# Variants of a minibinder against a DUF3747 protein

The target was a DUF3747 domain-containing protein from Cyanophyceae.

Target sequence: MRLPHLGVNSLPLAAGAFAAGVVFGPTPAVASALFQAADLSQERFVLVAAPIGDGVRAQLNIYEQVKPTRPCFAVAPGSPAPVSPLLATFDFSGICSRFIDANGYSVRVGGADLATSYRLTVLRQSGDNVLLAVPTKAGAGPEMLVARTKGQGAGFLQLVFEPGWQLKRRAYGGRNLGHVYLYRDTWPDAAIQPGLPVVAPSPISGLSGTKR

Starting binder: GFRGALALYRRVIPRVRARVDRAIAEELPPDRLVDVNIENEREFQRVSHADDALEQSPEAEEAHRLEQRFIRDAGELSRRATAALARQAERHA

Modelled complex:
Amino acid sequence: MRLPHLGVNSLPLAAGAFAAGVVFGPTPAVASALFQAADLSQERFVLVAAPIGDGVRAQLNIYEQVKPTRPCFAVAPGSPAPVSPLLATFDFSGICSRFIDANGYSVRVGGADLATSYRLTVLRQSGDNVLLAVPTKAGAGPEMLVARTKGQGAGFLQLVFEPGWQLKRRAYGGRNLGHVYLYRDTWPDAAIQPGLPVVAPSPISGLSGTKR
Amino acid sequence: GFRGALALYRRVIPRVRARVDRAIAEELPPDRLVDVNIENEREFQRVSHADDALEQSPEAEEAHRLEQRFIRDAGELSRRATAALARQAERHA
């Protein structure tokens, strides 16, 4: 059965069924339920706060070791832990994968892919870099602290997931696609997200598609 | 380098566009659209690595513009292929 077209008038009952199913409900919910979030080997990935421009700002890069042929990245000890993006030094086709924008990654909570209602941004602070999932639509949900570098420094720094977060891979019919979810089973409880900034990030245009 | 990235972009984007257009026009079943999405993603990774080294030069500025265009075109094609998969999955459910 198809949804009734917009502008339905003269419905005798205003109870739930009419109001619940009309607006944008079917499209986002159907897309989320279609794709599964499959487990992946966390150790094959690194989340990186990657400096852009003059280095004052950073973006989220995710590097994946697809084959063990040649190291795609190296993480040095530390807090923050420096990351060497080794994949930039050779033809990594078939050996590594790189995800540098929202085409390749999104936030997912449970069965809901939040790509159309949240954006991921790295906020550089004096003592830390934080990866935030920020709502882009009214009523989408709370701002979420996803990961942080736990310290500040020059260069590429590892983002470490906050409790409950992990990577998962988009899948359909038991088959993995390339898209990567920054995933949590349930919405985080604000009372147990220590270190979340009190100040909301300022709106920043052009987040998606920034270079490297 | 830049010439390598440009050569890959000029071959990959039209090939992926044609593949997506054909897959949509033929109303391929969901399993075949998964194949399309996987192949597209593999090809996009090939282009993205060709432009890792940048210099402060006119070539570096052109390389940056190419990268931005690639991100935009690849994103559009990826969204079209994913939407096609969703539509066909519903029809075949």
């Amino acid at each position: 059965m198809r949804l009734p077209h917009l502008g339905v008038n003269s419905l005798p009952l205003a109870a739930g069924a009419f109001a619940a199913g009309v607006v944008f409900g079917p499209t986002p919910a159907v897309a989320s339920a279609l794709f599964q979030a499959a487990d992946l080997s966390q150790e094959r990935f690194v989340l990186v706060a990657a400096p852009i421009g003059d280095g004052v700002r950073a973006q989220l890069n995710i590097y994946e070791q697809v084959k063990p042929t040649r190291p795609c990245f190296a993480v040095a000890p530390g807090s923050p832990a420096p990351v060497s993006p080794l994949l930039a030094t050779f033809d990594f086709s078939g050996i590594c994968s790189r995800f540098i924008d929202a085409n390749g990654y999104s936030v997912r909570v449970g069965g809901a892919d939040l790509a159309t209602s949240y954006r991921l941004t790295v906020l550089r602070q004096s003592g830390d870099n934080v990866l935030l999932a920020v709502p882009t639509k009214a009523g989408a949900g709370p701002e979420m602290l996803v990961a942080r570098t736990k310290g500040q420094g020059a260069g590429f720094l590892q983002l470490v997931f906050e409790p409950g977060w992990q990577l998962k891979r988009r899948a359909y019919g038991g088959r993995n696609l390339g898209h990567v979810y920054l995933y949590r089973d349930t919405w985080p409880d604000a009372a147990i997200q220590p270190g979340l900034p009190v100040v909301a990030p300022s709106p920043i245009s052009g987040l998606s598609g920034t270079k490297r | 380098g830049f010439r390598g990235a440009l050569a890959l972009y000029r071959r990959v984007i039209p090939r992926v566009r044609a593949r997506v257009d054909r897959a949509i026009a033929e109303e391929l079943p969901p399993d075949r659209l998964v194949d399309v999405n996987i192949e597209n993603e593999r090809e996009f990774q090939r282009v993205s690595h060709a432009d890792d080294a940048l210099e402060q030069s006119p070539e570096a500025e052109e390389a940056h513009r190419l990268e931005q265009r690639f991100i935009r075109d690849a994103g559009e094609l990826s969204r079209r292929a994913t939407a096609a998969l969703a539509r066909q999955a519903e029809r075949h459910a």

Nothing was measured in the laboratory: all structures were predicted, and each outcome was judged by a computed score.

## 1. Positions 52 and 85

Changing the binder's aspartate 52 to tyrosine (helix 2) and leucine 85 to tyrosine (helix 3) was computed to be strongly unfavorable. Tyr52 lost the salt bridge to target Arg98 and found no steady partner. Tyr85 still met target Phe35 and Tyr172, but the binder shifted and its Thr82 and Ala89 left those rings, perhaps displaced by the bulkier side chain. The starting design remained the current lead.

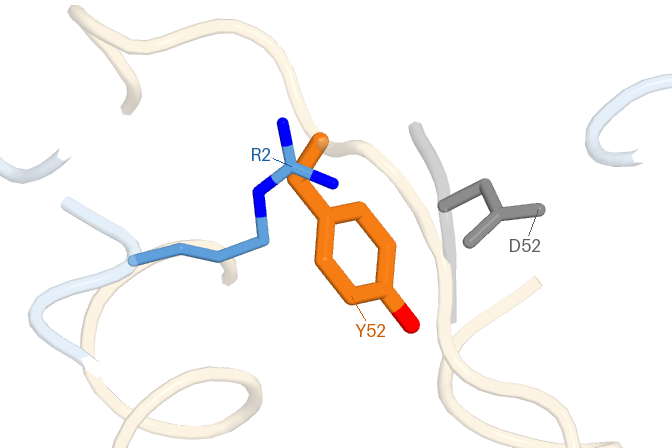
Aspartate 52 to tyrosine, with the old side chain gray, the new one orange and target Arg2 blue. Only one of the repeated predictions is pictured each time, with dashes for its possible hydrogen bonds; the description keeps to bonds found in a majority of the models.

## 2. Positions 37 and 49

The modelled interface improved with asparagine 37 to methionine and histidine 49 to leucine, both in helix 2. Asn37 had only grazed target Leu177, whereas Met37 lay against both Leu177 and Phe35, plausibly a better match for these nonpolar residues. Leu49 gave up the histidine's contacts with target Asp91 and Phe92. Either edit could have been responsible, and both entered the current lead.

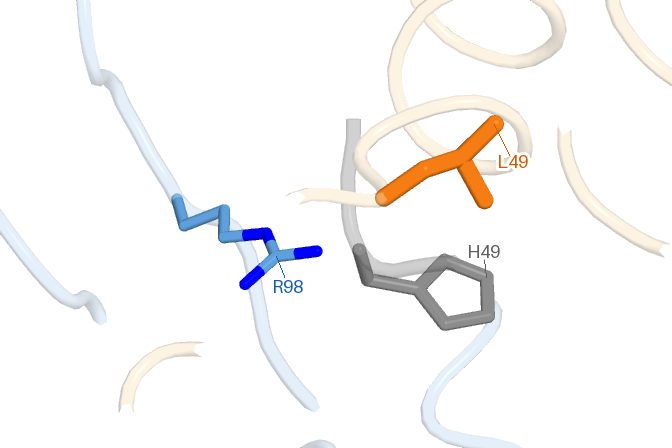
Histidine 49 to leucine, with target Arg98.

## 3. Positions 31, 50, 71 and 85

A variant combining aspartate 31 to isoleucine, alanine 50 to valine, isoleucine 71 to leucine and leucine 85 to glutamate was far inferior by the score. Leu85 had nestled against target Leu34, Phe35 and Tyr172, while Glu85 sat near the like charge of target Asp113. Trading hydrophobic packing for repulsion probably hurt, although Ile31 also lost a backbone hydrogen bond to target Arg175.

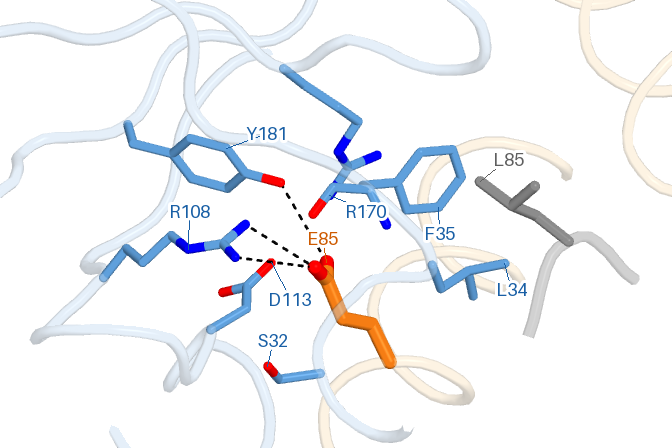
Leucine 85 to glutamate, with target Leu34, Phe35 and Asp113.

## 4. Positions 46, 52, 74 and 93

Arginine 46 to glutamine, aspartate 52 to glycine, alanine 74 to serine and alanine 93 to glutamine were together computed to be neutral, and were not kept. Binder Asp51 took over the salt bridge to target Arg98, possibly compensating for Asp52. Ser74 gained a hydrogen bond to target Asn103, while positions 46 and 93 stayed peripheral.

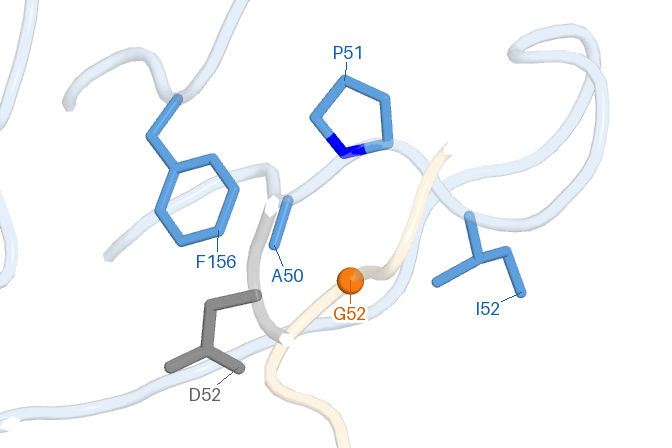
Aspartate 52 to glycine, with target Ala50, Pro51, Ile52 and Phe156.

## 5. Positions 52 and 54

The score hardly moved with aspartate 52 to alanine and leucine 54 to histidine, so the current lead stood. Leu54 had rested on target Pro51, and the histidine added hydrogen bonds to that residue's backbone and to target Asn61, without net benefit. Binder Asp51 again replaced Asp52 opposite target Arg98.

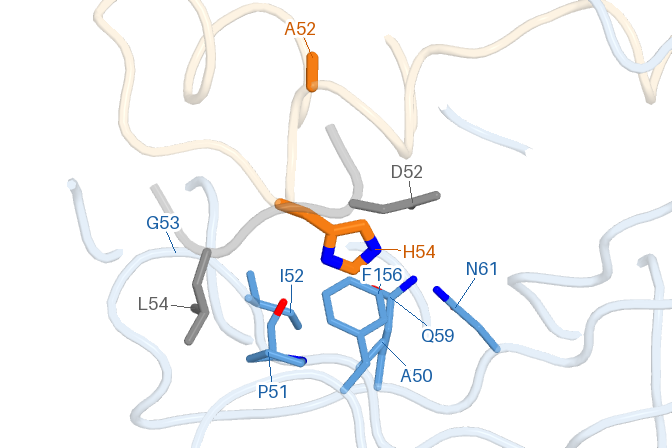
Leucine 54 to histidine and aspartate 52 to alanine, with target Pro51 and Asn61.

## 6. Positions 38 and 71

Isoleucine 38 to leucine and isoleucine 71 to valine gave a roughly equivalent variant, which was set aside. Leu38 still touched target Leu177, and Val71 retained its contacts with target Asp101 and Asn103. Both sites appeared to tolerate a similar aliphatic side chain.

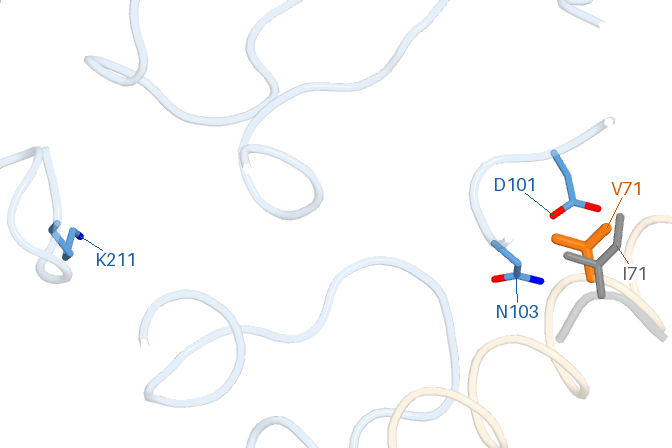
Isoleucine 71 to valine, with target Asp101 and Asn103.

## 7. Positions 35 and 67

With aspartate 35 to tryptophan and glutamate 67 to valine, the modelled interface held level. Trp35 lay against target Arg175, and this packing may have offset the aspartate's lost salt bridge. Val67 lost only a glancing contact with target Ile100. Neither edit was retained.

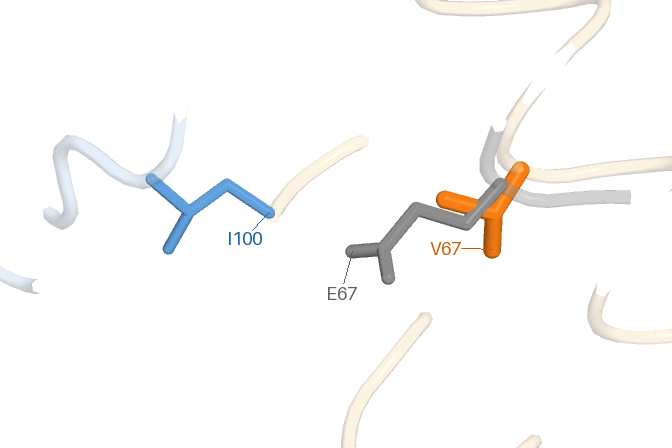
Glutamate 67 to valine, with target Ile100.

## 8. Positions 34, 53, 79 and 86

The modelled interface deteriorated sharply with valine 34 to tryptophan, alanine 53 to lysine, arginine 79 to methionine and alanine 86 to tryptophan. Val34 had fitted against target Tyr172 and Arg175, and Ala86 against target Leu34. Tryptophan may have been too large for these sites, but the variant could not be placed reliably, leaving the cause uncertain.

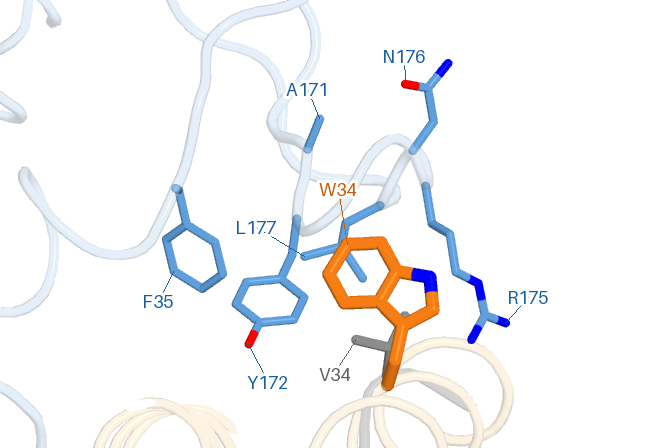
Valine 34 to tryptophan, overlaid on the earlier pose with target Tyr172 and Arg175.

## 9. Positions 37, 52, 53 and 82

Methionine 37 to isoleucine, aspartate 52 to glycine, alanine 53 to tryptophan and threonine 82 to isoleucine were jointly superior by the score and entered the current lead. Ile37 kept target Leu177 but left Phe35, and Ile82 offered target Pro26 and Phe35 a more hydrophobic partner. Neither Gly52 nor Trp53 made steady contact. The gain may have come partly from a shifted pose, in which binder Ser48 and Glu67 formed new polar contacts with target Arg98 and binder Leu49 reached target Cys96.

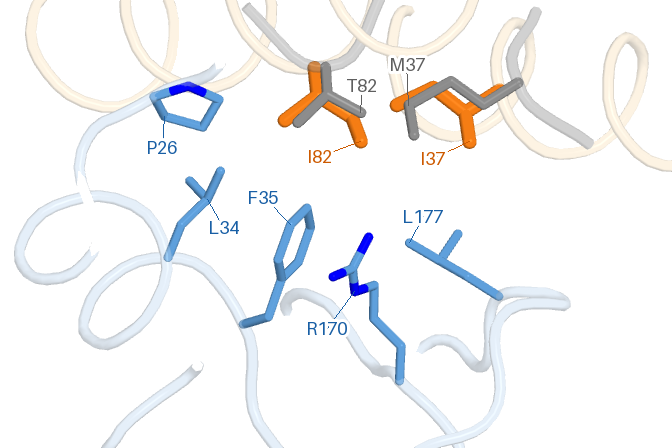
Threonine 82 to isoleucine and methionine 37 to isoleucine, with target Pro26, Phe35 and Leu177.

## 10. Positions 34, 41, 49 and 68

Valine 34 to leucine, glutamate 41 to leucine, leucine 49 to lysine and glutamine 68 to methionine were computed to be unfavorable as a set. Leu49 had occupied a largely nonpolar patch formed by target Leu87, Phe92, Cys96 and Ser97, which the charged lysine abandoned. Leu41 could not reproduce the glutamate's hydrogen bond to the backbone of target Gly178. Either loss could have contributed.

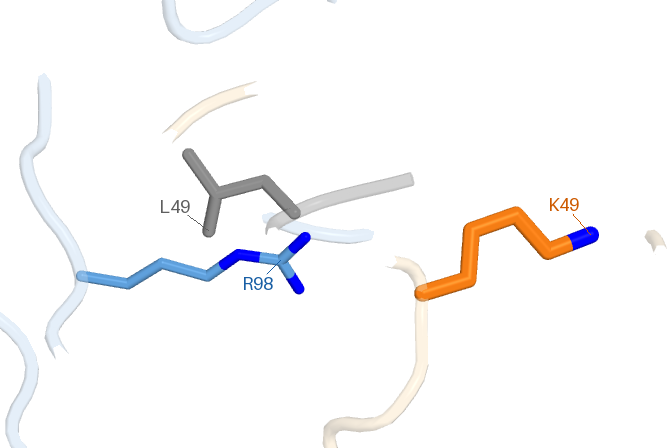
Leucine 49 to lysine, with target Arg98.

## 11. Position 51

A single edit in helix 2, aspartate 51 to leucine, improved the modelled interface and was carried forward. The aspartate had hydrogen-bonded to the backbone of target Thr89, whereas the leucine merely brushed target Arg98. The benefit therefore seemed indirect: binder Glu55 gained packing against target Tyr63 and Pro85, and binder Gln56 against target Phe156.

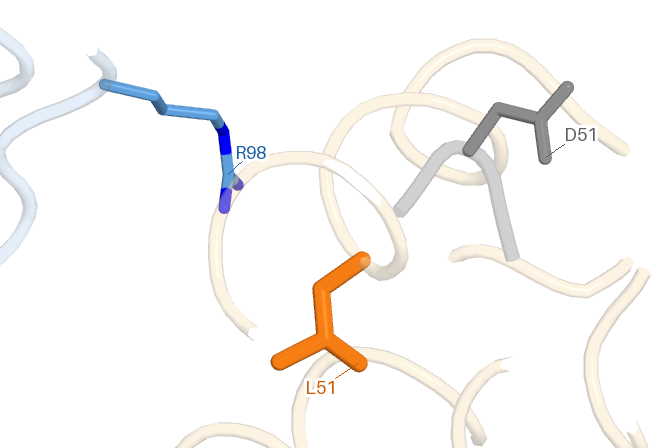
Aspartate 51 to leucine, with target Arg98.

## 12. Positions 53, 55, 56 and 82

Tryptophan 53 to alanine, glutamate 55 to glutamine, glutamine 56 to isoleucine and isoleucine 82 to threonine left the score about unchanged and were not adopted. Gln55 replaced the salt bridge to target Arg98 with a hydrogen bond, suggesting that its charge was dispensable. Ala53 exchanged target Ala88 and Thr89 for Leu87, Ile56 stayed on target Phe156, and Thr82 lost target Pro26.

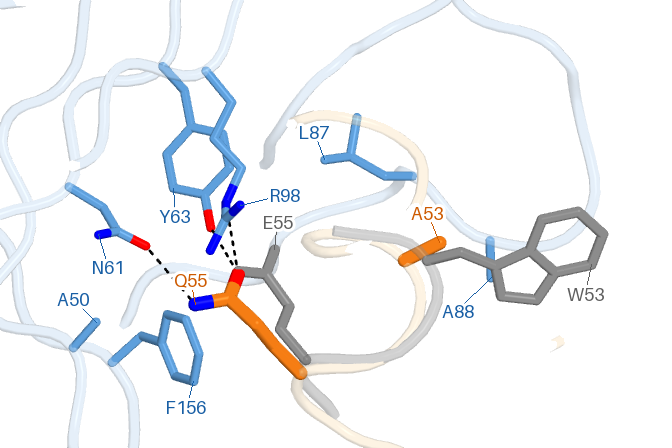
Glutamate 55 to glutamine and tryptophan 53 to alanine, with target Tyr63, Leu87 and Arg98.

## 13. Positions 45 and 67

The variant carrying glutamine 45 to phenylalanine and glutamate 67 to aspartate was inferior by the score. Phe45 reached target Phe99 but forfeited the hydrogen bond to the backbone of target Arg98. The shorter Asp67 kept its salt bridge to that arginine but no longer bonded to target Gln59. One or both missing hydrogen bonds probably mattered.

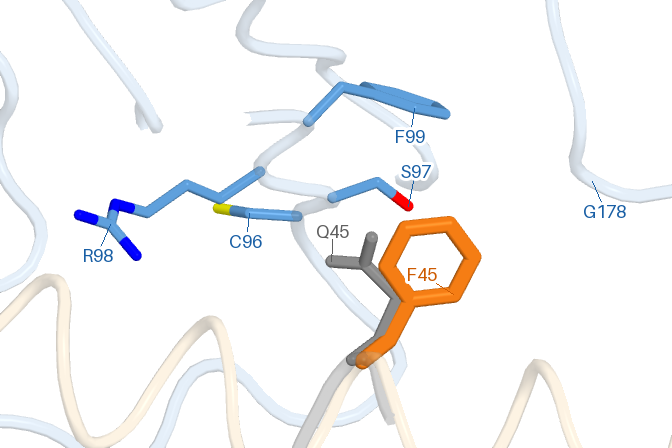
Glutamine 45 to phenylalanine, with target Ser97, Arg98 and Phe99.

## 14. Positions 67, 74, 79 and 87

In helix 3, glutamate 67 to glutamine, alanine 74 to leucine, arginine 79 to alanine and arginine 87 to lysine made no appreciable computed difference, and the current lead stayed. Gln67 lost target Gln59 and held target Arg98 by a hydrogen bond instead of a salt bridge. Leu74 and Ala79 settled against target Asn103 and Phe24, respectively, while Lys87 had no lasting partner.

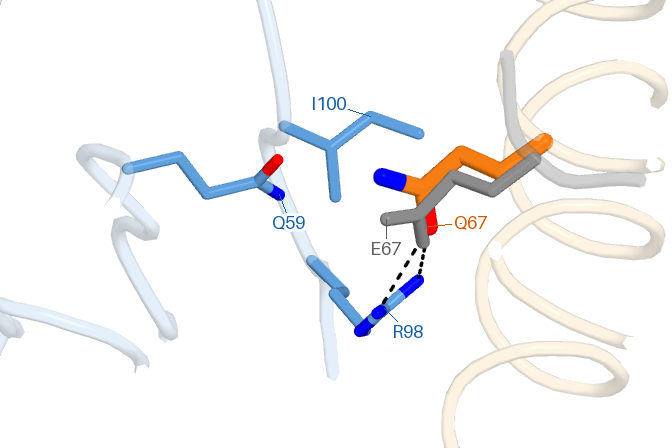
Glutamate 67 to glutamine, with target Gln59, Arg98 and Ile100.

## 15. Position 75

Glycine 75 to lysine, in helix 3, was neutral by the score and was not kept. Where the glycine had skimmed target Asn103, the lysine formed a salt bridge with target Asp101. Binder Ile71 lost its backbone hydrogen bond to Asn103, possibly cancelling the gain.

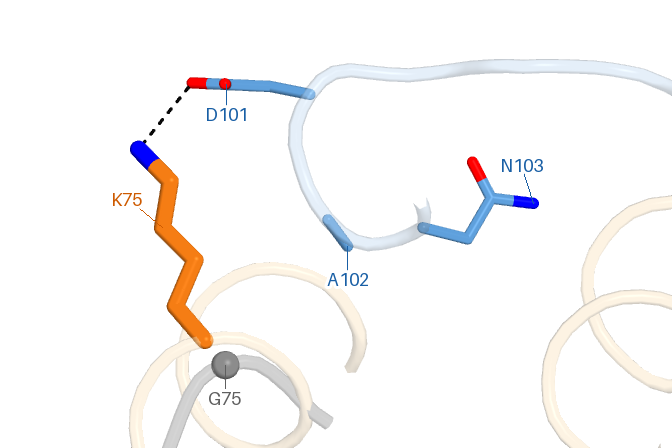
Glycine 75 to lysine, with target Asp101, Ala102 and Asn103.

## What the predictions favored

Variant 11 was the best overall, far superior to the start by the score. It differed from the start by Ile37, Leu49, Leu51, Gly52, Trp53 and Ile82.

Final binder: GFRGALALYRRVIPRVRARVDRAIAEELPPDRLVDVIIENEREFQRVSLALGWLEQSPEAEEAHRLEQRFIRDAGELSRRAIAALARQAERHA

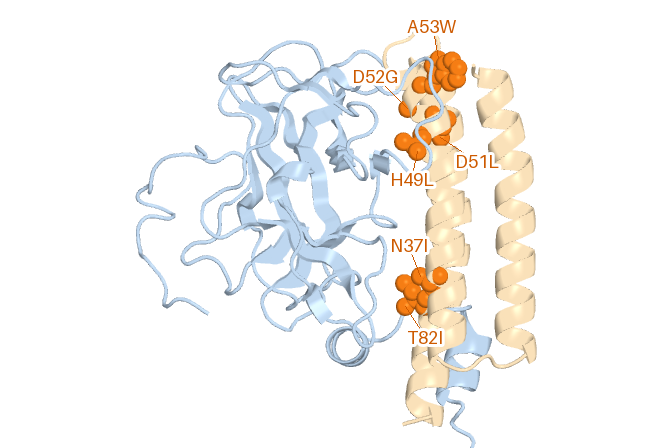
The final complex, with the target pale blue, the binder pale orange and side chains that differ from the start as orange spheres.

The predictions favored aliphatic binder residues on the target's nonpolar surfaces: Val34 on Tyr172, Ile37 and Ile38 on Leu177, Leu49 on Leu87 and Phe92, and Ile82 and Leu85 on Phe35. They also favored hydrogen-bonding side chains at binder positions 45, 48, 55 and 67 around target Arg98, and at 41 beside target Gly178. Glutamine served about as well as glutamate at 55 and 67. Leucine at 51 was the only improvement isolated to one edit.

The unfavorable variants, each with several edits, suggested avoiding charge at binder positions 49 and 85, large aromatics at 34, 85 and 86, and nonpolar replacements at 41 and 45. Extra polar contacts at 54, 74 and 75 brought no net predicted gain.